# Designing a nanobody against YhbY

The target was the ribosome assembly RNA-binding protein YhbY from Catenibacterium, possibly a single domain of it.

Target sequence: MLNSKQKKFLRSEAHNLKPIFQVGKDGVGEKQINSINDALKAKELIKVKLLDTCPETVNEVALEISMGTKADVVHIIGHTIVFYKSSEKGIYKI

Starting nanobody, numbered sequentially rather than by an antibody scheme: QVQLQESGGGLVQAGGSLRLSCAASGSGLRIDTGGWYRQAPGKQRELVAHSTSSGRTRYADSVKGRFTISRDNAKNTVYLQMNSLKPEDTAVYYCNAAIPISPNESDEYWGQGTQVTVSS

Folding the sequences together gives this model.
Amino acid sequence: MLNSKQKKFLRSEAHNLKPIFQVGKDGVGEKQINSINDALKAKELIKVKLLDTCPETVNEVALEISMGTKADVVHIIGHTIVFYKSSEKGIYKI
Amino acid sequence: QVQLQESGGGLVQAGGSLRLSCAASGSGLRIDTGGWYRQAPGKQRELVAHSTSSGRTRYADSVKGRFTISRDNAKNTVYLQMNSLKPEDTAVYYCNAAIPISPNESDEYWGQGTQVTVSS
């Protein structure tokens, strides 16, 4: 679990990242969670965006993805969620 | 300052029941989406159940039919009713929630955990 200092650092690192996943009308499914987990293994820090068509709330999606990938939720803002999961690569030093 | 406080844990014999509570305190803030995770010694933390403000619920397969999540929005509290408890349910149970902190921003919070021990 991330502390306040770790979240602040990761939010700063995430500021200029672009979302690489979008969650639309079908919500969050198992296949998308698997793809997100693969991206976390490669990048450790990613953004996910909810489209207006998504039937789930941003908070609901954040906890569902966090649960399915075991990633930490770094930030929930607007329709965007930032996730972090450490890997052997050690891309971010936290 | 938002704080999550779990209560209701303890020692119980197999087949028994416990009710966990998770209350959020803090000025004007309320749980939007909340739930329960558990961690047994030497194991990874796993989902038990969660509930949204719209009433949607989700359960781990291992607890379906035995555990019920509910909420009381007036008390800003999430509950977990655990029935037909098994020794395998022995773990520290953590409350987890997303709580709005401004019009377009939420934070994730964890409680400190409450021990549930199920003896045979």
């Amino acid at each position: 679990m991330l502390n306040s200092k770790q979240k602040k650092f990761l939010r700063s690192e995430a500021h200029n990242l672009k979302p690489i996943f979008q969650v639309g009308k079908d919500g969050v499914g198992e296949k998308q969670i698997n793809s997100i987990n693969d991206a976390l293994k490669a990048k450790e820090l990613i953004k996910v965006k909810l489209l207006d068509t998504c039937p789930e709330t941003v908070n609901e999606v954040a906890l569902e993805i966090s649960m399915g990938t075991k990633a930490d939720v770094v930030h929930i803002i607007g329709h965007t969620i930032v996730f972090y999961k450490s890997s052997e690569k050690g891309i971010y030093k936290i | 300052q938002v704080q999550l406080q779990e209560s209701g844990g303890g020692l119980v014999q197999a087949g028994g029941s416990l009710r966990l509570s998770c209350a959020a305190s803090g000025s004007g803030l309320r749980i939007d989406t909340g739930g329960w995770y558990r961690q047994a010694p030497g194991k990874q933390r796993e989902l038990v159940a969660h509930s949204t403000s719209s009433g949607r619920t989700r359960y781990a397969d291992s607890v379906k039919g035995r555990f019920t999540i509910s909420r009381d929005n007036a008390k800003n509290t999430v509950y977990l009713q655990m029935n037909s408890l098994k020794p395998e349910d022995t773990a520290v149970y953590y409350c987890n929630a997303a709580i709005p902190i401004s019009p377009n921003e939420s934070d994730e919070y964890w409680g400190q955990g409450t021990q549930v021990t199920v003896s045979s």

All structures here were computed, and every change in binding is a prediction rather than a measurement.

## Side chains in CDR3 and CDR2

The first step changed D to Q at position 107 of the binder, in CDR3, where the aspartate formed a salt bridge with the target's R11. Predicted binding was greatly reduced, and the starting design remained the baseline. The variant could not be placed reliably on the target. Glutamine can make hydrogen bonds but carries no charge, so the loss of attraction to R11 was a likely cause.

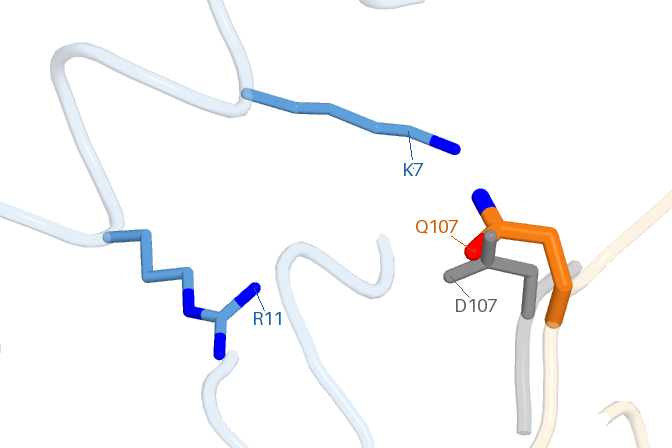
The D to Q swap at position 107 near the target's K7 and R11, with the old side chain in gray, the new one in orange and target residues in blue. These views use one predicted model apiece and draw its polar contacts as dashes; the text follows the consensus of the predictions, so the two can differ.

Next door, E to R at position 108 replaced a glutamate that rested against the target's L63 and V73. This variant was predicted to bind far worse and was set aside. With no dependable model of the complex, its contacts could not be read. The swap both reversed the charge and lengthened the side chain, and either might have disturbed a fit that depended on glutamate.

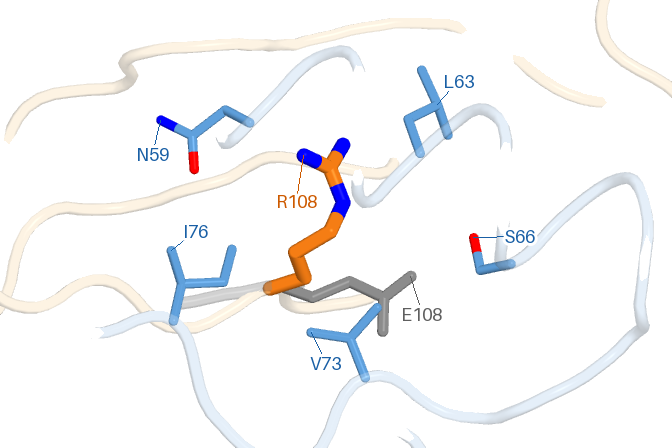
E to R at position 108, among the target's N59, L63, S66, V73 and I76.

In CDR2, the binder's R58 only grazed the target's E64, and the next swap was R to K at position 58. Predicted binding was essentially unchanged, so the baseline stood. The lysine formed a salt bridge with E64, and the binder's E105 formed another with the target's R11. Such pairs may add little near the surface, where water already stabilizes charged groups.

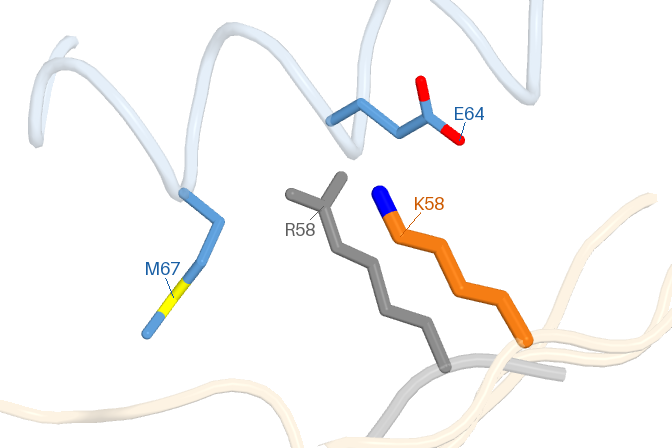
R to K at position 58, beside the target's E64 and M67.

A to G at position 98 removed a CDR3 methyl group that lay against N59 and L63 on a target helix. The variant came out far behind in the prediction and was dropped. No convincing bound arrangement emerged. Glycine probably left a gap against the helix, and its flexibility may also have loosened the base of the loop.

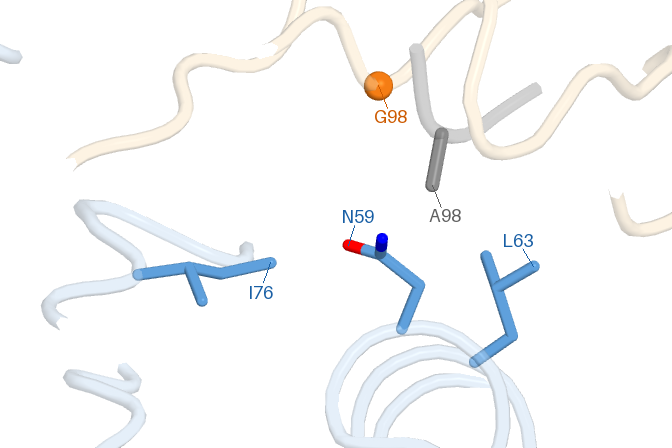
A to G at position 98, facing the target's N59, L63 and I76.

## CDR3 along the target's strand

The binder's N104 made a main-chain hydrogen bond with the main chain of the target's G78, just past the end of a strand. With N to S at position 104, predicted binding was weaker, and asparagine was kept. Serine preserved the bond, so the contacts did not account for the loss. The asparagine side chain may have helped hold the loop in shape.

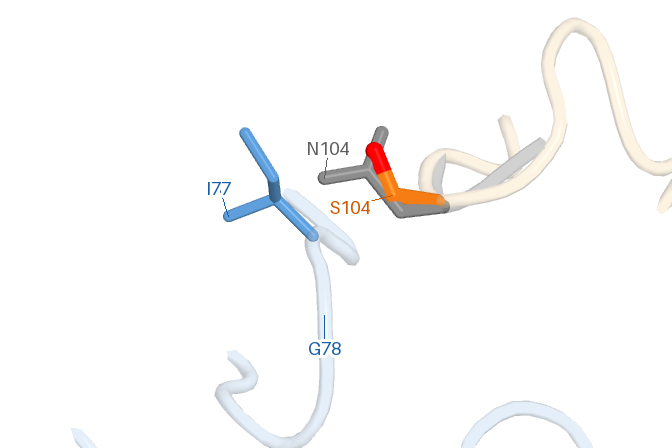
N to S at position 104, near the target's I77 and G78.

The following step tried N to L at position 104, at the same link to the target's G78. It too was predicted to bind worse than the baseline and was not retained. Again the main-chain bond survived. Since neither a small polar residue nor a nonpolar one of similar size could stand in, the amide group or the backbone preferences of asparagine probably mattered.

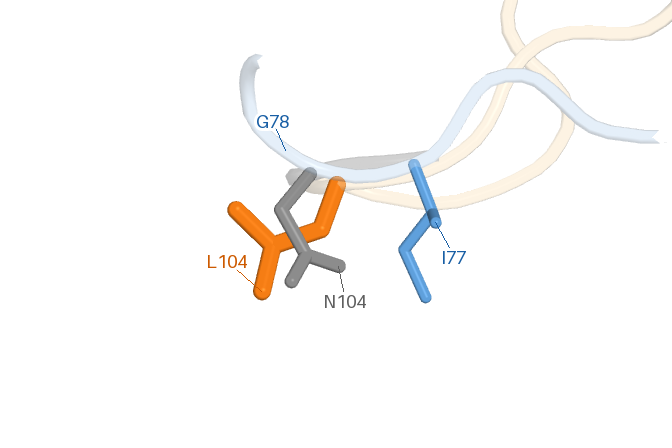
N to L at position 104, near the target's I77 and G78.

E to W at position 105 replaced a glutamate that hydrogen-bonded to the target's H75 and leaned on both H75 and I77. Predicted binding was much weaker, and the baseline stayed. The variant had no trustworthy position on the target. A rigid indole ring could not accept hydrogen bonds as the carboxylate did, and it may have been too bulky to lie along the strand.

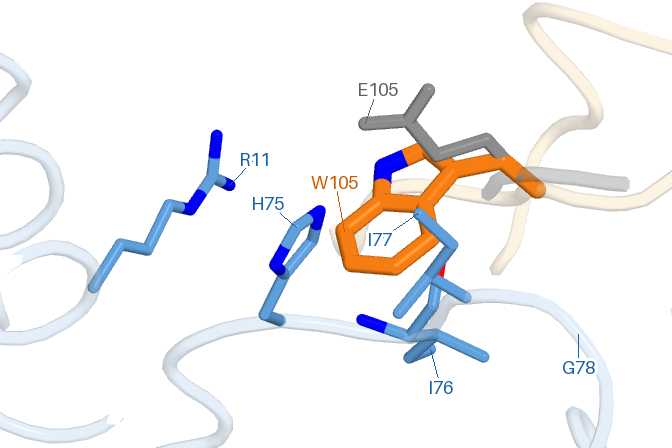
E to W at position 105, laid onto the earlier design's pose, with the target's R11, H75, I76, I77 and G78.

Earlier in the loop, P to I at position 100 altered a residue that just brushed the target's N59. This design came out ahead in the prediction and became the baseline. Isoleucine made equally little contact with N59, but the binder's D107 gained a salt bridge with the target's K7. The benefit therefore seemed indirect: removing the constraint of the proline ring may have let CDR3 settle more favorably.

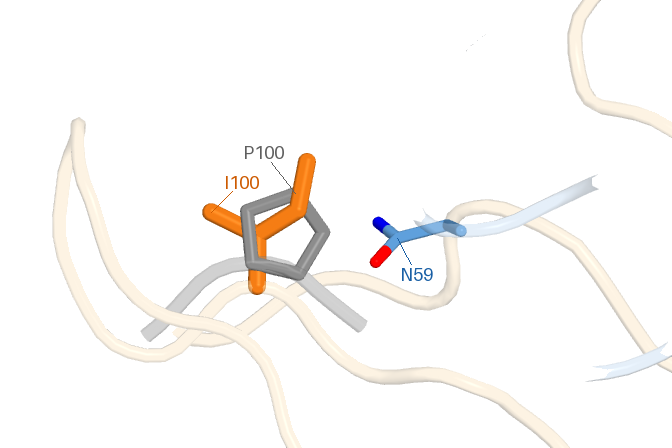
P to I at position 100, near the target's N59.

## Facing the target's helix

In the baseline carrying I100, the binder's R58 formed a salt bridge with the target's E64. The next swap was R to Y at position 58. Predicted binding was greatly improved, and Y58 joined I100 in the baseline.

The tyrosine lay against the target's L63 and M67 and hydrogen-bonded to E64, while the binder's R56 took up a salt bridge with E64. Some packing was lost: the binder's H50 left M67, and its A98 and E108 left L63. Tyrosine probably suited this site because its ring could cover nonpolar helix surface while its hydroxyl served the neighboring acid, a combination that arginine and lysine offered less well.

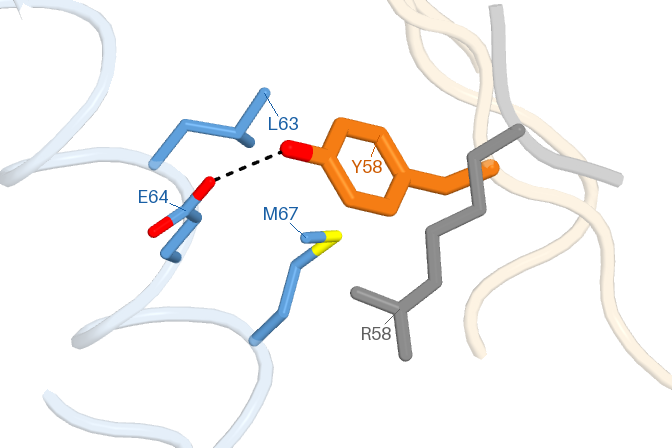
R to Y at position 58, against the target's L63, E64 and M67.

The binder's E108 now touched the target's V73 and made a backbone hydrogen bond to K7, but it also sat close to the like-charged D72. After E to L at position 108, the design was predicted to bind much worse, and the swap was discarded. Leucine kept the K7 bond and contacted L63, V73 and I76. However, the binder's Y58 lost its packing against L63 and M67, even as H50 regained M67. A local nonpolar gain had apparently been paid for elsewhere on the helix.

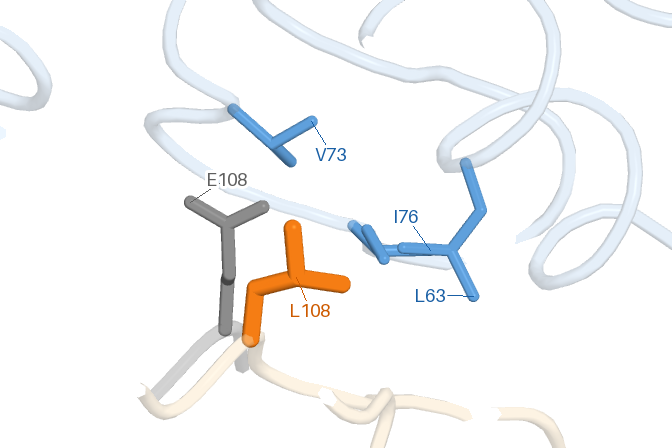
E to L at position 108, with the target's L63, V73 and I76.

G to A at position 34 added a methyl group to a CDR1 residue that had no persistent contact with the target. Predicted binding was sharply reduced, so glycine stayed. Alanine made no lasting contact either, leaving no explanation at the interface. The nanobody's own structure may have needed the small size or backbone freedom of glycine.

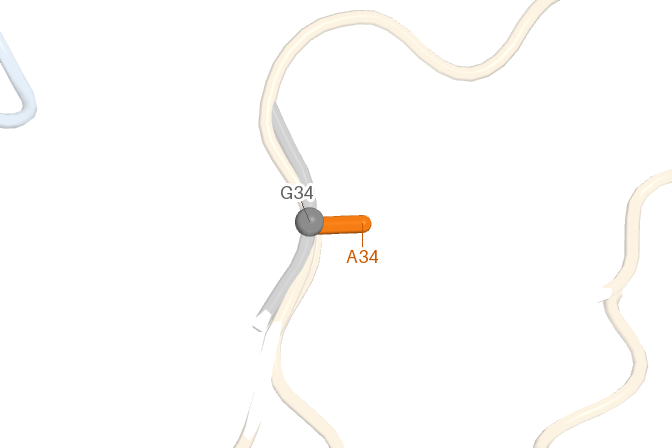
G to A at position 34, with no target residue close enough to be drawn.

Another step made the swap E to F at position 108, where the glutamate lay by the target's V73 and D72 and bonded through the backbone to K7. The variant fell far behind the baseline in the prediction and was not carried forward. The ring reached the target's A62, L63, V73 and I76, and the K7 bond held. The binder's H50 gained contact with the target's M67, and its T52 a hydrogen bond to E60, but its Y58 lost its hold on L63, E64 and M67. As with leucine, filling this space seemed to shift the binder away from a better arrangement.

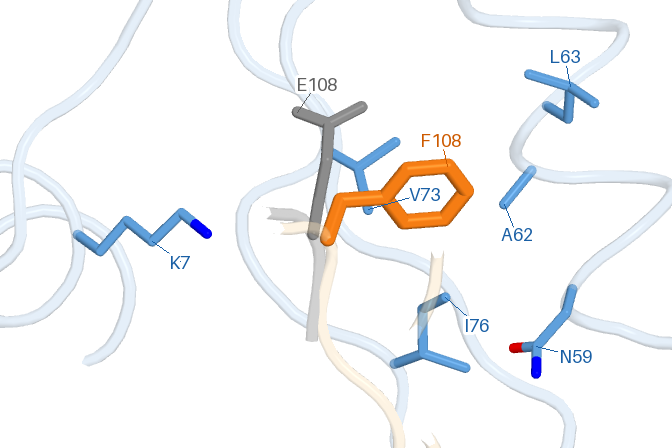
E to F at position 108, among the target's K7, N59, A62, L63, V73 and I76.

By this stage the binder's A98 only skimmed the target's N59 and I76. With A to I at position 98, predicted binding was stronger, and the baseline now carried Y58, I98 and I100. Isoleucine fitted against N59, A62 and L63 of the helix and I76 of the strand. Together with the glycine result, this suggested a hollow that rewarded nonpolar bulk. Leucine and phenylalanine at position 108 had reached some of the same target residues, but from position 98 they could be covered without dislodging the binder's Y58.

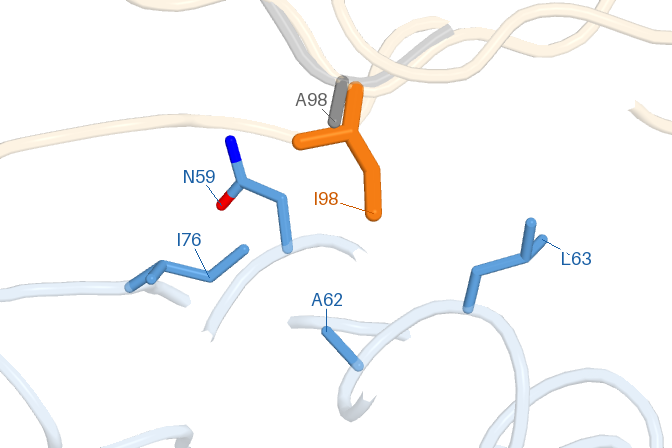
A to I at position 98, against the target's N59, A62, L63 and I76.

## The helix contacts and their surroundings

Y to R at position 58 restored the original residue in place of a tyrosine that lay across the target's L63, E64 and M67 and hydrogen-bonded to E64. Predicted binding was reduced, and tyrosine was retained. Arginine formed a salt bridge with E64 and touched M67, as did the binder's H50, but it did not cover L63. This supported the inference that ring packing with a hydrogen bond was worth more here than a charge pair.

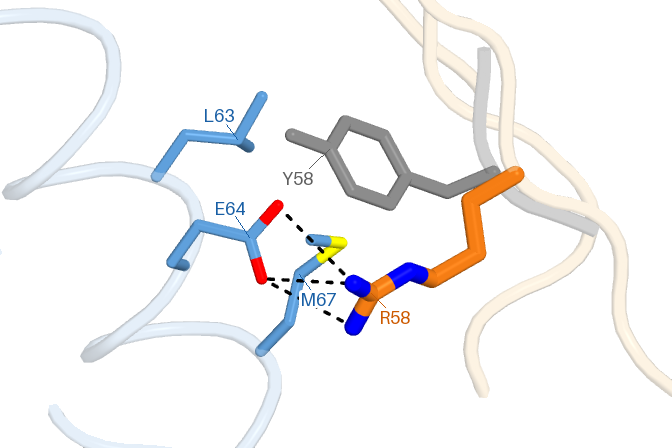
Y to R at position 58, beside the target's L63, E64 and M67.

The binder's E108 still bordered the target's D72, touched V73 and made its backbone bond to K7, and it now also hydrogen-bonded to the main chain of V73. The swap E to K at position 108 placed an opposite charge near D72. Predicted binding was far weaker, and the baseline was left as it was.

Lysine kept the K7 bond and V73 packing and hydrogen-bonded to the target's S66, but it formed no salt bridge with D72 and lost the bond to V73. The binder's Y58 lost its L63 contact and E64 bond, and its framework Y94 left the target's M1. Positive and nonpolar replacements had all fared badly, suggesting that the shape and hydrogen bonding of glutamate outweighed any repulsion from D72.

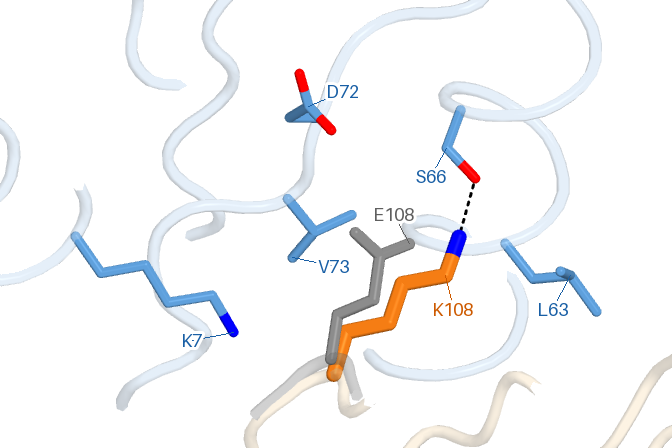
E to K at position 108, with the target's K7, L63, S66, D72 and V73.

In CDR2, S to N at position 54 changed a residue that hydrogen-bonded to the target's E60. The prediction showed about the same binding, and serine remained. Asparagine also bonded to E60, so either small polar side chain seemed able to do the job.

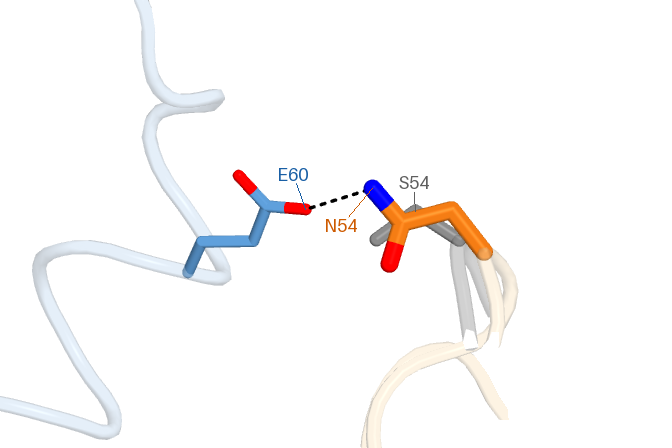
S to N at position 54, beside the target's E60.

T to V at position 33 exchanged a hydroxyl for a methyl group in a CDR1 residue nestled against the target's N59 and L63. This design was predicted to bind worse and was set aside. Valine kept both contacts, but the binder's I98 lost touch with L63. Although the two residues have nearly the same shape, the threonine hydroxyl may have helped position the neighboring side chains.

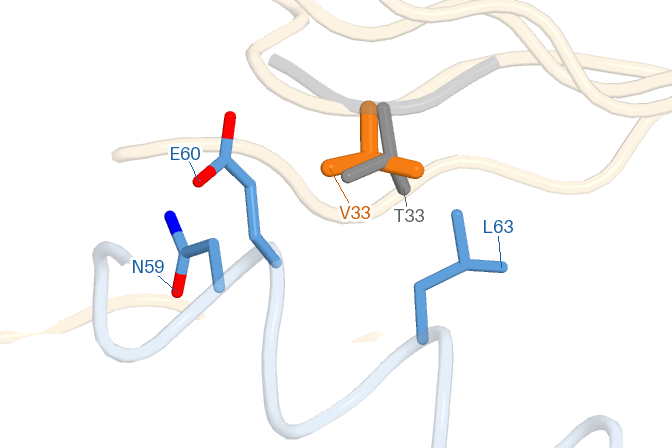
T to V at position 33, near the target's N59, E60 and L63.

H to R at position 50 replaced a compact CDR2 ring that sat against the target's L63. The variant came out a long way behind in the prediction, and histidine was kept. Arginine still touched L63, but the binder's T33 lost contact with the target's N59, and its Y58 lost both the L63 contact and the E64 hydrogen bond. The long, charged side chain probably crowded its neighbors on the helix.

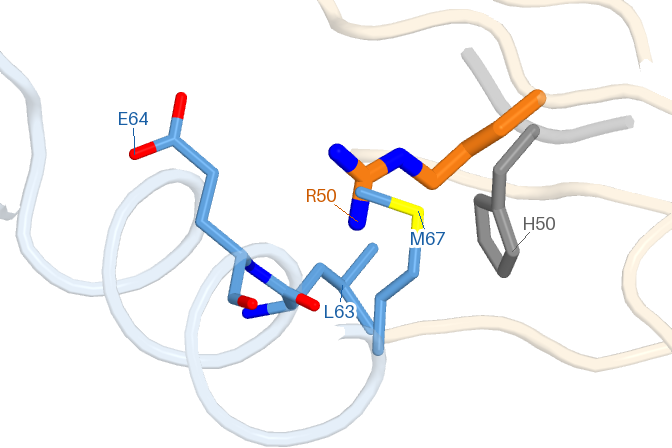
H to R at position 50, with the target's L63, E64 and M67.

## The design and its target

The best design combined P to I at position 100, R to Y at position 58 and A to I at position 98. It was predicted to bind far better than the starting nanobody, with a confidently modelled interface.

Final sequence: QVQLQESGGGLVQAGGSLRLSCAASGSGLRIDTGGWYRQAPGKQRELVAHSTSSGRTYYADSVKGRFTISRDNAKNTVYLQMNSLKPEDTAVYYCNAIIIISPNESDEYWGQGTQVTVSS

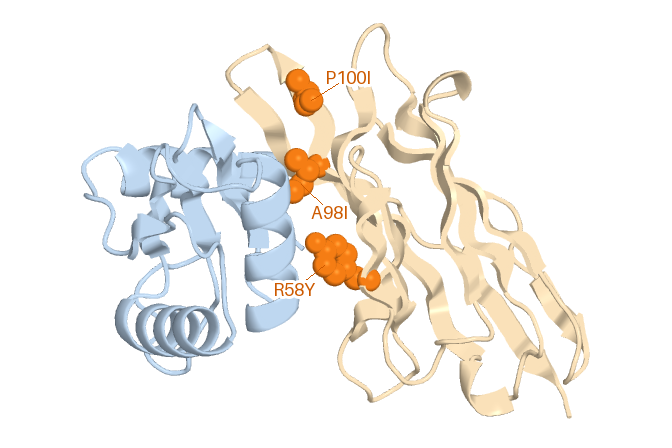
The whole final complex, with the target in pale blue, the binder in pale orange and the side chains that differ from the start as orange spheres.

The predictions favored close, largely nonpolar coverage of the target helix from N59 to M67. On the binder, this meant a tyrosine at 58 spanning the target's L63, E64 and M67, and a branched nonpolar residue at 98 reaching between the helix and the target's I76. Around them, threonine was preferred to valine at 33 and histidine to arginine at 50, while serine or asparagine at 54 served the target's E60 about equally.

Along the target's strand, the predictions favored polar CDR3 residues. The binder's N104 and S106 paired through the main chain with the target's G78 and I76, its E105 bonded to H75, its D107 met R11, and its E108 bonded to K7 and V73. Away from close contact, glycine was preferred to alanine at 34 and isoleucine to proline at 100, probably for reasons of the binder's own shape.

The changes to avoid, by these predictions, were neutralizing D107, replacing N104, putting a bulky ring at 105, shrinking the residue at 98, and placing a positive or large nonpolar side chain at 108. A new contact was no guarantee of better predicted binding, especially when it came at the expense of the tyrosine's fit against the helix.